The starting design is an 81-residue minibinder against a bacterial cytidine deaminase.

Target: MTFSNPEDQKLLTLAKATAVRVSATQGAAVRDETGRTYAAASVELDSITLDALELALGMALSSGATAIEAAITFGSEPIARARLAIREISPSALLASVDQDGKISTF

Starting binder: MVTLSELVDAFAERGGDDPEELAAALREVLEDAGLRLVSAFDDDEYEVVAEAFFEGGSEEEKRAFLQWLVDSGDIVAADDD

Predicted structure:
């Protein structure tokens, strides 16, 4: 298991599954303060490019979440704006990225 | 012992018209093979995982995803035989 905490491993699996489902270059999953999870894949259109972590965070916040316990991306690393947003609302959250080789980056 | 090829073939023989049917198909394939997912997904999350197995990318991408889950230990032999 990439993460020893099963709930964090679940987030990684969801992030990867979400990206695979739509053939995106990046997936992300977040877990809020109640344990609810939200997952998204990156969007790459000519008119708009959306980071998967931003999307997953947006889903959580628009659903009423007030804090994030953990956020994990798979594939491309999350953009700086998304990382700053996580730290703004949850300074101590797990914030990690796992690339296709399994390399873990924490922020 | 069930091989990765046998699992891929089992997935290819099944499918469905919507995420709930795909989730049921995933459960059936794993149960028939004596396997389970370690992670405790709710129904909506399980549907996402199922869609990745049945409707995601190329055949090669689906094999890689299945292999990744096995290698990471997120698919294991069922404990409650």
């Amino acid at each position: 298991m990439t993460f020893s905490n099963p709930e964090d491993q679940k987030l990684l699996t969801l992030a990867k599954a979400t990206a695979v489902r739509v053939s995106a270059t990046q997936g992300a999953a977040v877990r809020d303060e109640t344990g609810r999870t939200y997952a998204a894949a990156s969007v790459e259109l000519d008119s708009i490019t959306l980071d998967a972590l931003e999307l997953a965070l947006g889903m959580a916040l628009s659903s009423g979440a007030t804090a994030i316990e953990a956020a994990i991306t798979f594939g491309s690393e999350p953009i700086a704006r998304a990382r700053l947003a996580i730290r703004e609302i949850s300074p101590s959250a797990l914030l990690a990225s796992v690339d296709q080789d399994g390399k873990i980056s924490t922020f | 012992m069930v091989t990765l090829s046998e699992l891929v073939d089992a997935f290819a023989e099944r499918g469905g018209d919507d995420p709930e049917e795909l989730a049921a198909a995933l459960r059936e394939v794993l149960e028939d093979a004596g396997l389970r997912l370690v992670s405790a997904f709710d129904d909506d999350e399980y549907e996402v995982v199922a869609e990745a197995f049945f409707e995601g990318g190329s055949e090669e991408e689906k094999r890689a995803f299945l292999q990744w889950l096995v290698d990471s230990g997120d698919i294991v032999a069922a404990d409650d035989d």

The structures and binding effects below are all computed, not measured, and could be wrong.

The binder lies along a helix near the target's N-terminus. On the binder's third helix, Glu45 forms a salt bridge with target Lys10 and Glu51 forms one with target Arg21, while Val48 and Ala52 sit against target Ala17 and its neighbors. The fourth helix supplies Phe65 and Trp68, which together cover target Leu12, Thr13, Lys16 and Ala17. Binder loop residues Ser39, Ala40 and Phe41 gather around Lys10. Binder Ser72 and Asp74 hydrogen-bond to target Met1 and Thr13, respectively.

All edits are to the binder, and each round builds on the current lead, meaning the best design so far.

## Round 1: V48A and L69A

If V48A and L69A go ahead, the current lead is predicted to remain the better binder by far. Val48 rests against target Ala17, Thr18 and Arg21, whereas Leu69, on the fourth helix, only grazes Thr13. The variant has no reliable placement on the target. Trimming both to alanine may remove hydrophobic bulk from the interface and the binder's own core.

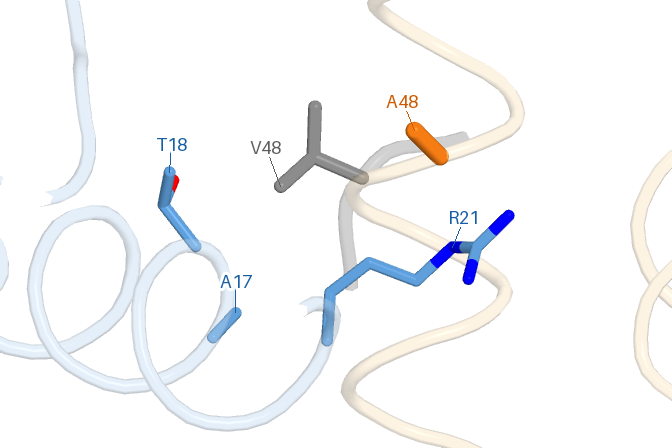
V48A beside target Ala17, Thr18 and Arg21, with the old side chain gray, the new one orange and target residues blue. In every panel, a dashed line is a polar contact in that particular model; the discussion ignores those that don't recur across predictions.

## Round 2: F41L and W68L

Adding F41L and W68L should make binding weaker. Phe41 covers target Lys10, Thr13 and Leu14, and Trp68 covers Leu12, Thr13 and Lys16. With leucines there, the binding position becomes uncertain. Leucine is still hydrophobic, but probably cannot replace a broad ring face at one or both sites.

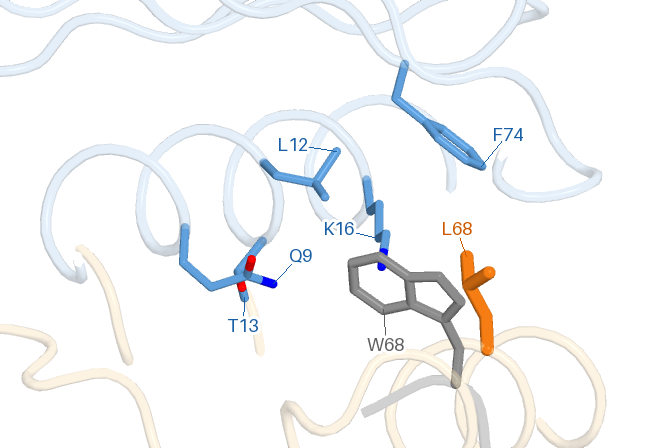
W68L with target Gln9, Leu12, Thr13, Lys16 and Phe74.

## Round 3: E55Y

For E55Y, the predicted effect on binding is favorable. Glu55, on the third helix, hardly reaches target Arg21. Tyr55 lies against it, and binder Ala52 picks up contact with it too. An aromatic ring suits arginine's flat guanidinium group and aliphatic stem, which may explain the gain. E55Y is carried forward.

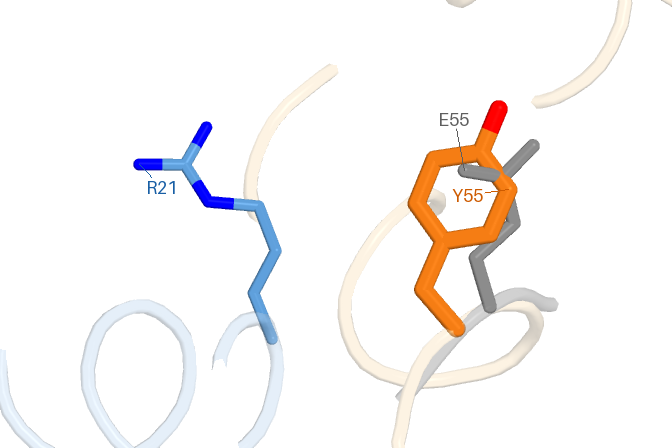
E55Y next to target Arg21.

## Round 4: E61Q and I75L

With E61Q and I75L, the variant is expected to outperform the current lead. Neither position 61, on the fourth helix, nor position 75, on a strand, touches the target consistently before or after. Contacts therefore don't explain the gain, though removing a charge or adjusting internal packing could contribute. Both edits stay.

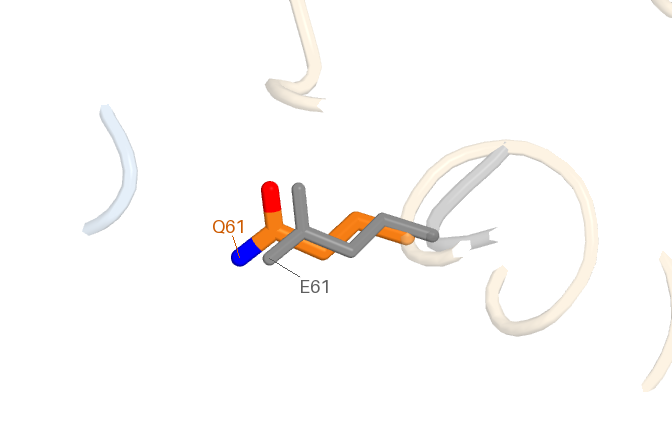
E61Q, with no target residue near enough to draw.

## Round 5: A40Y and D74R

Adding A40Y and D74R should weaken binding sharply. In the lead, Ala40's backbone hydrogen-bonds to target Lys10, and binder Asp74 hydrogen-bonds to Thr13. The variant finds no dependable binding position. Tyrosine may crowd the loop, or arginine may be unwelcome on a face already carrying Lys10 and Lys16.

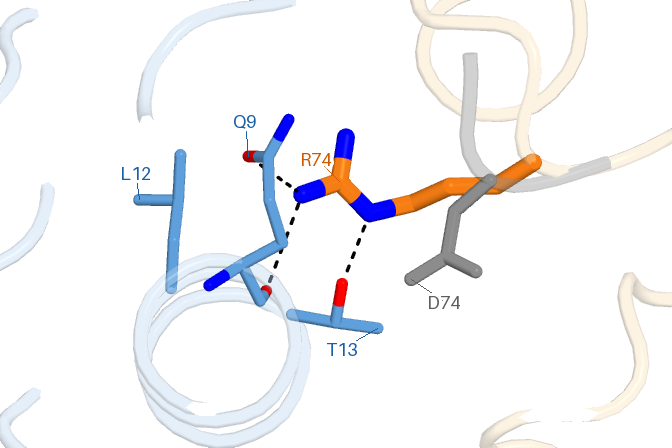
D74R near target Gln9, Leu12 and Thr13.

## Round 6: E51K and F65M

The computed call on E51K with F65M is strongly unfavorable. Lys51 still touches target Arg21, but the salt bridge gives way to a pairing of like charges. Met65 keeps Phe65's contacts with Lys16 and Ala17 and adds Val20.

Elsewhere, binder Gly57, Gln61 and Ser72 gain hydrogen bonds to the target, while binder Val38 leaves Met1 and Ala52 leaves Arg21. The charge reversal is a plausible culprit, but it isn't tested alone.

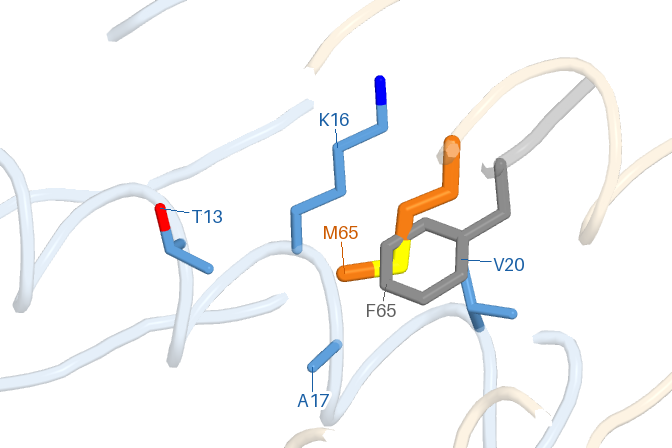
F65M among target Thr13, Lys16, Ala17 and Val20.

## Round 7: E45D, Y46V and W68L

If E45D, Y46V and W68L go in, the current lead should stay far ahead. Asp45 keeps the salt bridge to target Lys10 but loses Glu45's hydrogen bond to Thr37. Position 46 has no stable target contact either way. Trp68, which in this lead also reaches target Phe74, shrinks to a leucine touching only Lys16.

Binder Val38, Ser39 and Phe41 also lose contact with Met1, Lys10 and Leu14, respectively. The shorter side chains seem to leave this end of the site poorly covered.

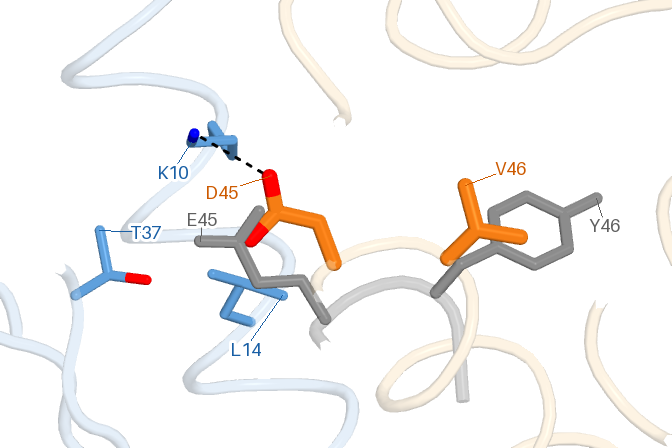
E45D and Y46V, shown with target Lys10, Leu14 and Thr37.

## Round 8: A40S and V49I

Adding A40S and V49I should make little difference to binding. Ser40 preserves the hydrogen bond to target Lys10, as a small substitution can when the bond comes from the backbone. Val49, on the third helix, brushes Leu14 and Ala17, and Ile49 extends that light touch to Thr13. Binder Glu45 stops packing against Lys10. The lead is unchanged.

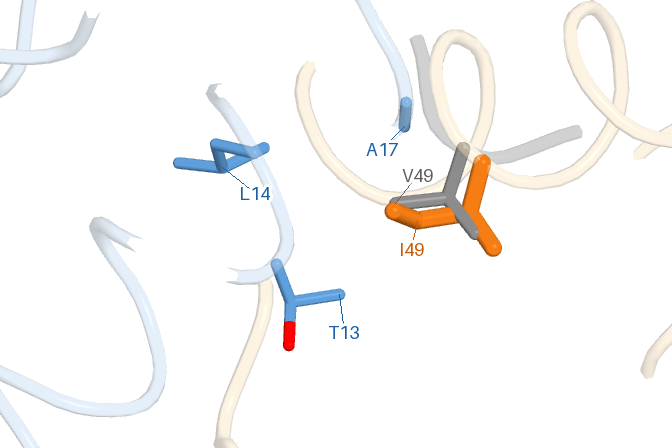
V49I facing target Thr13, Leu14 and Ala17.

## Round 9: A40L and V49A

The prediction for A40L with V49A is strongly unfavorable. No trustworthy complex emerges, so the fate of the backbone bond from position 40 to target Lys10 is unknown. With serine tolerated there and both tyrosine and leucine appearing in much poorer variants, space may be tight. Each came with another edit, though, and Ala49 could leave a gap near target Leu14 and Ala17.

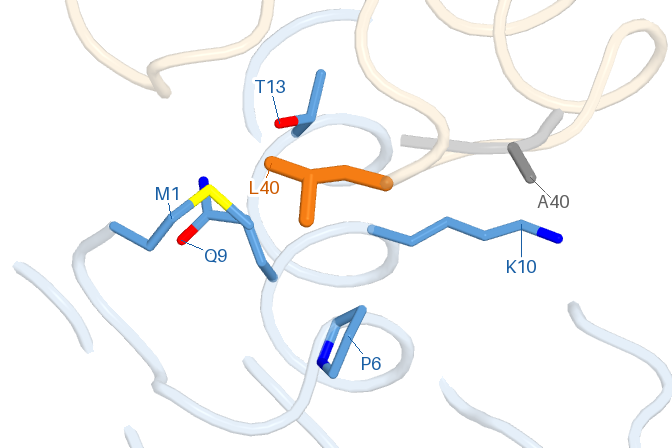
A40L laid onto the earlier design's pose, near target Met1, Pro6, Gln9, Lys10 and Thr13.

## Round 10: E45N

If E45N goes ahead, the current lead is predicted to be much the better binder. Glu45 pairs with target Lys10, packs along Lys10 and Leu14, and hydrogen-bonds to Thr37. Asparagine is shorter and neutral, and this edit alone leaves the docking uncertain. Since Asp45 keeps the salt bridge in round 7, charge looks important, although reach may matter too.

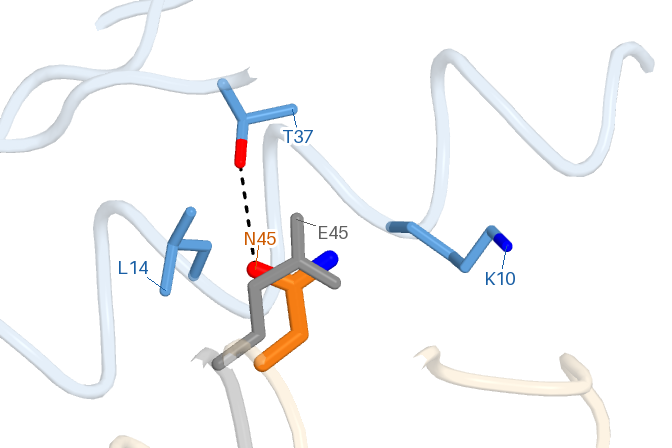
E45N with target Lys10, Leu14 and Thr37.

## Round 11: Y55Q, G57S and F65Y

Adding Y55Q, G57S and F65Y should make binding much weaker. Tyr55 only skims target Arg21 in this lead, and Gln55 hydrogen-bonds to that residue's backbone. Loop position 57 has no lasting target contact as glycine or serine. Tyr65 keeps Lys16 but loses Ala17. Its hydroxyl may fit poorly on that nonpolar patch, though the other edits could share the cost.

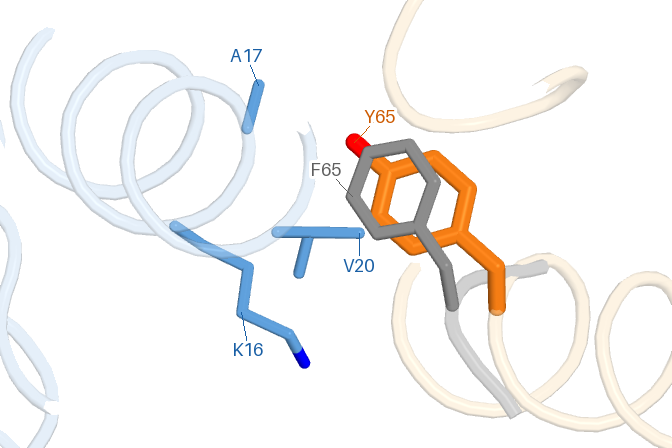
F65Y beside target Lys16, Ala17 and Val20.

## Round 12: D43L and W68L

For D43L with W68L, the computed verdict is strongly unfavorable. Asp43, on the third helix, makes no consistent target contact, while Trp68 spans target Leu12, Thr13, Lys16 and Phe74. The variant cannot be placed reliably. Leu68 has now accompanied different edits in several poorer designs, suggesting that it covers too little of this surface.

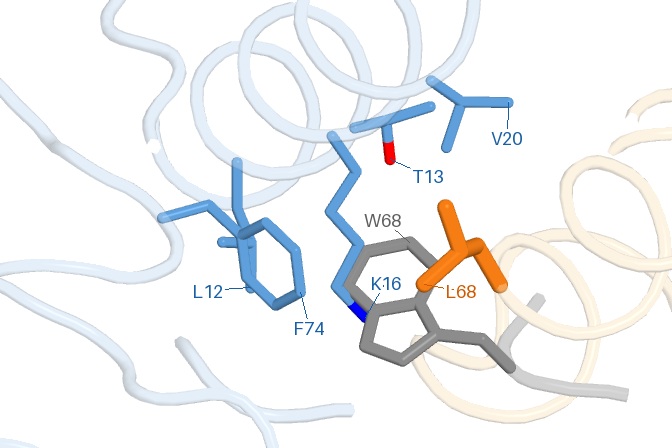
W68L with target Leu12, Thr13, Lys16, Val20 and Phe74.

## Round 13: E45D, E51D and F65L

With E45D, E51D and F65L, the variant is expected to fall behind the current lead. The aspartates keep their salt bridges to target Lys10 and Arg21, but the bond to Thr37 goes, and Leu65 loses Ala17. Binder Tyr55 settles onto Arg21, while Val38, Ser39 and Phe41 shed the same contacts as in round 7. Preserving the charges apparently isn't enough when all these side chains shrink.

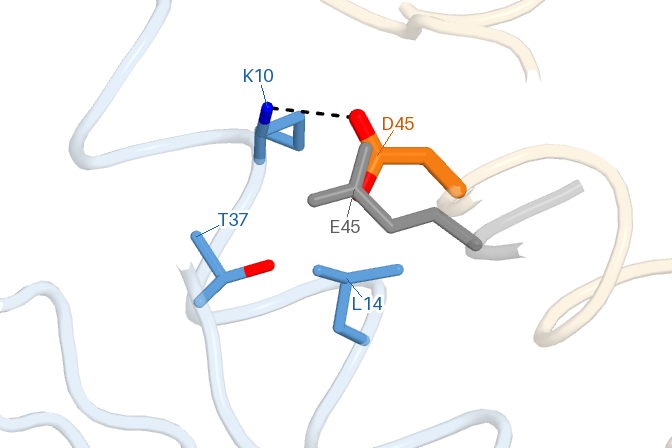
E45D near target Lys10, Leu14 and Thr37.

## Round 14: W68Y

Adding W68Y should weaken binding considerably. Tyr68 still lies against target Leu12, Thr13 and Lys16, and adds hydrogen bonds to Gln9 and Thr13, including Thr13's backbone. It loses target Phe74, however, and binder Val38 and Ala52 lose Met1 and Arg21. In this setting, the new polar contacts seem not to repay the lost packing.

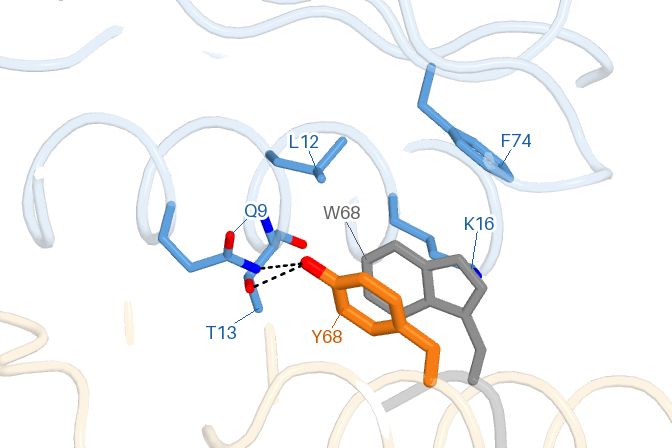
W68Y among target Gln9, Leu12, Thr13, Lys16 and Phe74.

## Round 15: F41Q and Y55E

The predicted effect of F41Q with Y55E is strongly unfavorable. Glutamine replaces the ring over target Lys10, Thr13 and Leu14 with a polar group, while Y55E undoes round 3 beside Arg21. No convincing bound arrangement results. Losing aromatic surface at both ends of the site is a reasonable explanation, with each edit's share unknown.

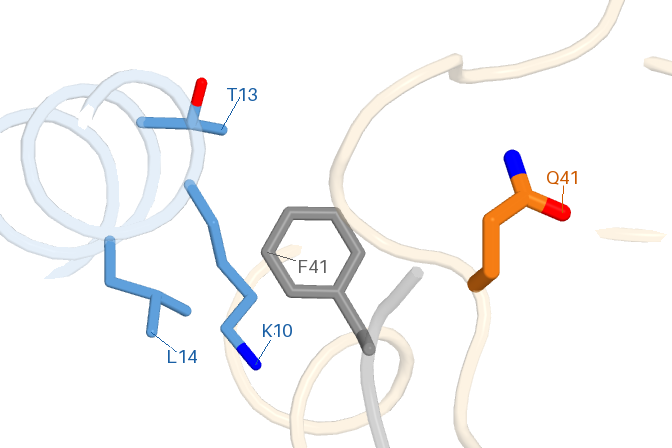
F41Q beside target Lys10, Thr13 and Leu14.

## Round 16: G16P, W68Y and D74Y

If G16P, W68Y and D74Y go ahead, the current lead is predicted to be outperformed. Tyr68 again hydrogen-bonds to target Gln9 and Thr13, keeps Leu12, Thr13 and Lys16 covered, and loses Phe74. Binder Tyr74 trades Asp74's bond to Thr13 for packing against Gln9. Pro16 sits in a loop with no steady hold on the target, like the glycine it replaces.

Binder Gly57 gains a backbone hydrogen bond to Ser23, and Gln61 now rests against Val20 and Ser23, while Val38, Ser39 and Phe41 lose Met1, Lys10 and Leu14, respectively.

W68Y alone does badly, so its companions change the result. Tyr74 may complement the smaller ring at 68, or proline may stiffen its loop. All three are kept.

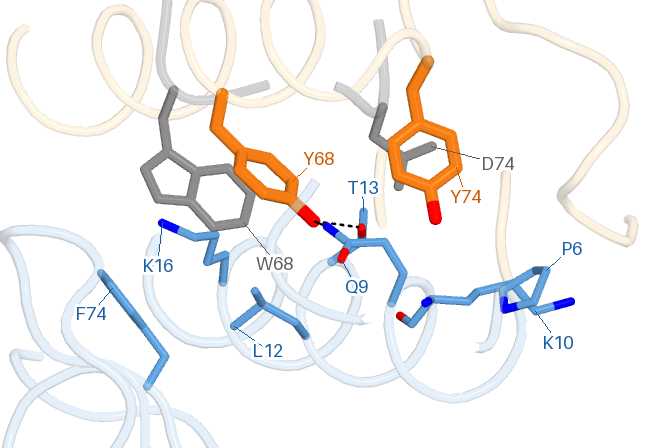
W68Y and D74Y with target Pro6, Gln9, Lys10, Leu12, Thr13, Lys16 and Phe74.

## Round 17: G15R, L22A and V38S

Adding G15R, L22A and V38S should make binding weaker. None of these positions holds the target steadily before or after. Binder Ala52 regains Arg21 and Gly57 gains a backbone bond to Val20, while Gln61 stops packing against Ser23. Those shifts explain little. Replacing Leu22 in the second helix or Val38 in a loop may instead loosen the binder's fold.

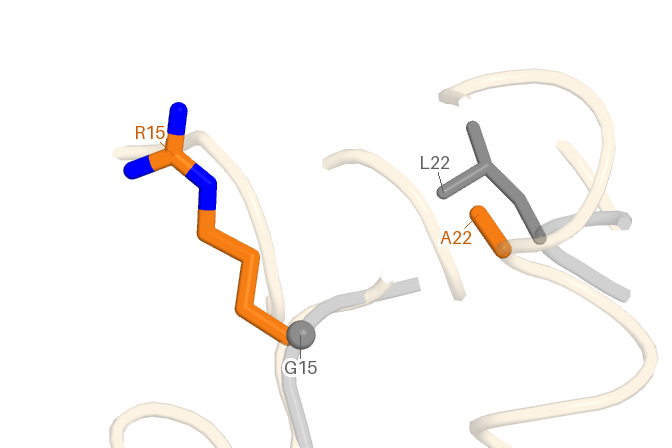
G15R and L22A, with no target residue close enough to show.

## Round 18: G15R and V49I

The computed call on G15R with V49I is favorable. Arg15, in a loop, makes no consistent target contact. Ile49 lightly touches target Thr13 as well as Ala17, which Val49 already brushed. Binder Val48 and Ala52 gain packing with Ala17 and Arg21, respectively, while Glu45 loses its packing against Lys10.

The third helix may seat better, but neither edit can take sole credit: V49I appears earlier in a neutral pair, and G15R in a poorer trio. Both are kept.

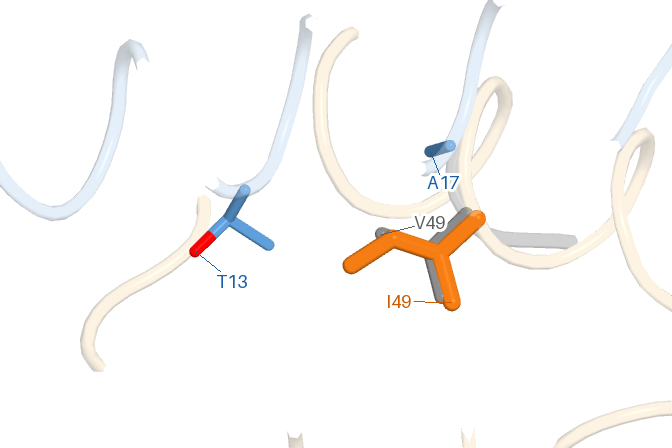
V49I next to target Thr13 and Ala17.

## The resulting design

The best design overall is the round 18 variant, carrying G15R, G16P, V49I, E55Y, E61Q, W68Y, D74Y and I75L. It is predicted to bind far better than the start, and its interface is modelled with confidence.

Final binder: MVTLSELVDAFAERRPDDPEELAAALREVLEDAGLRLVSAFDDDEYEVIAEAFFYGGSEEQKRAFLQYLVDSGYLVAADDD

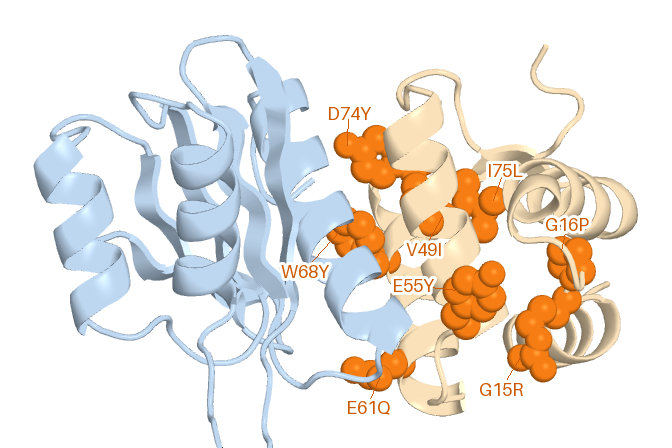
The whole final complex, with the target pale blue, the binder pale orange and side chains that differ from the start as orange spheres.

## What this target wants

The predictions favor acidic side chains facing target Lys10 and Arg21. Binder Glu45 has the clearest support, since asparagine there is very costly by itself. Glu51 supplies the other salt bridge, and variants that shorten or reverse it fare worse, always alongside other edits.

Between those charges, they favor close nonpolar packing: Val48 and Ala52 against target Ala17, Phe41 against Thr13, and Phe65 across Thr13, Lys16, Ala17 and Val20. Position 68 appears to need an aromatic ring, either tryptophan or tyrosine in the company of Tyr74 and Pro16. At the edges, Tyr55 is favored over glutamate near target Arg21, Gly57 and Gln61 hold the region around target Ser23, and a small residue at 40 preserves the backbone bond to Lys10.

The predictions argue against losing the charge at 45 and against W68Y alone. Less certainly, because the edits come in groups, they disfavor bulk at 40, positive charge at 51 or 74, leucine at 68, replacing Phe41 or Phe65, and shrinking hydrophobic residues that may support the binder's fold.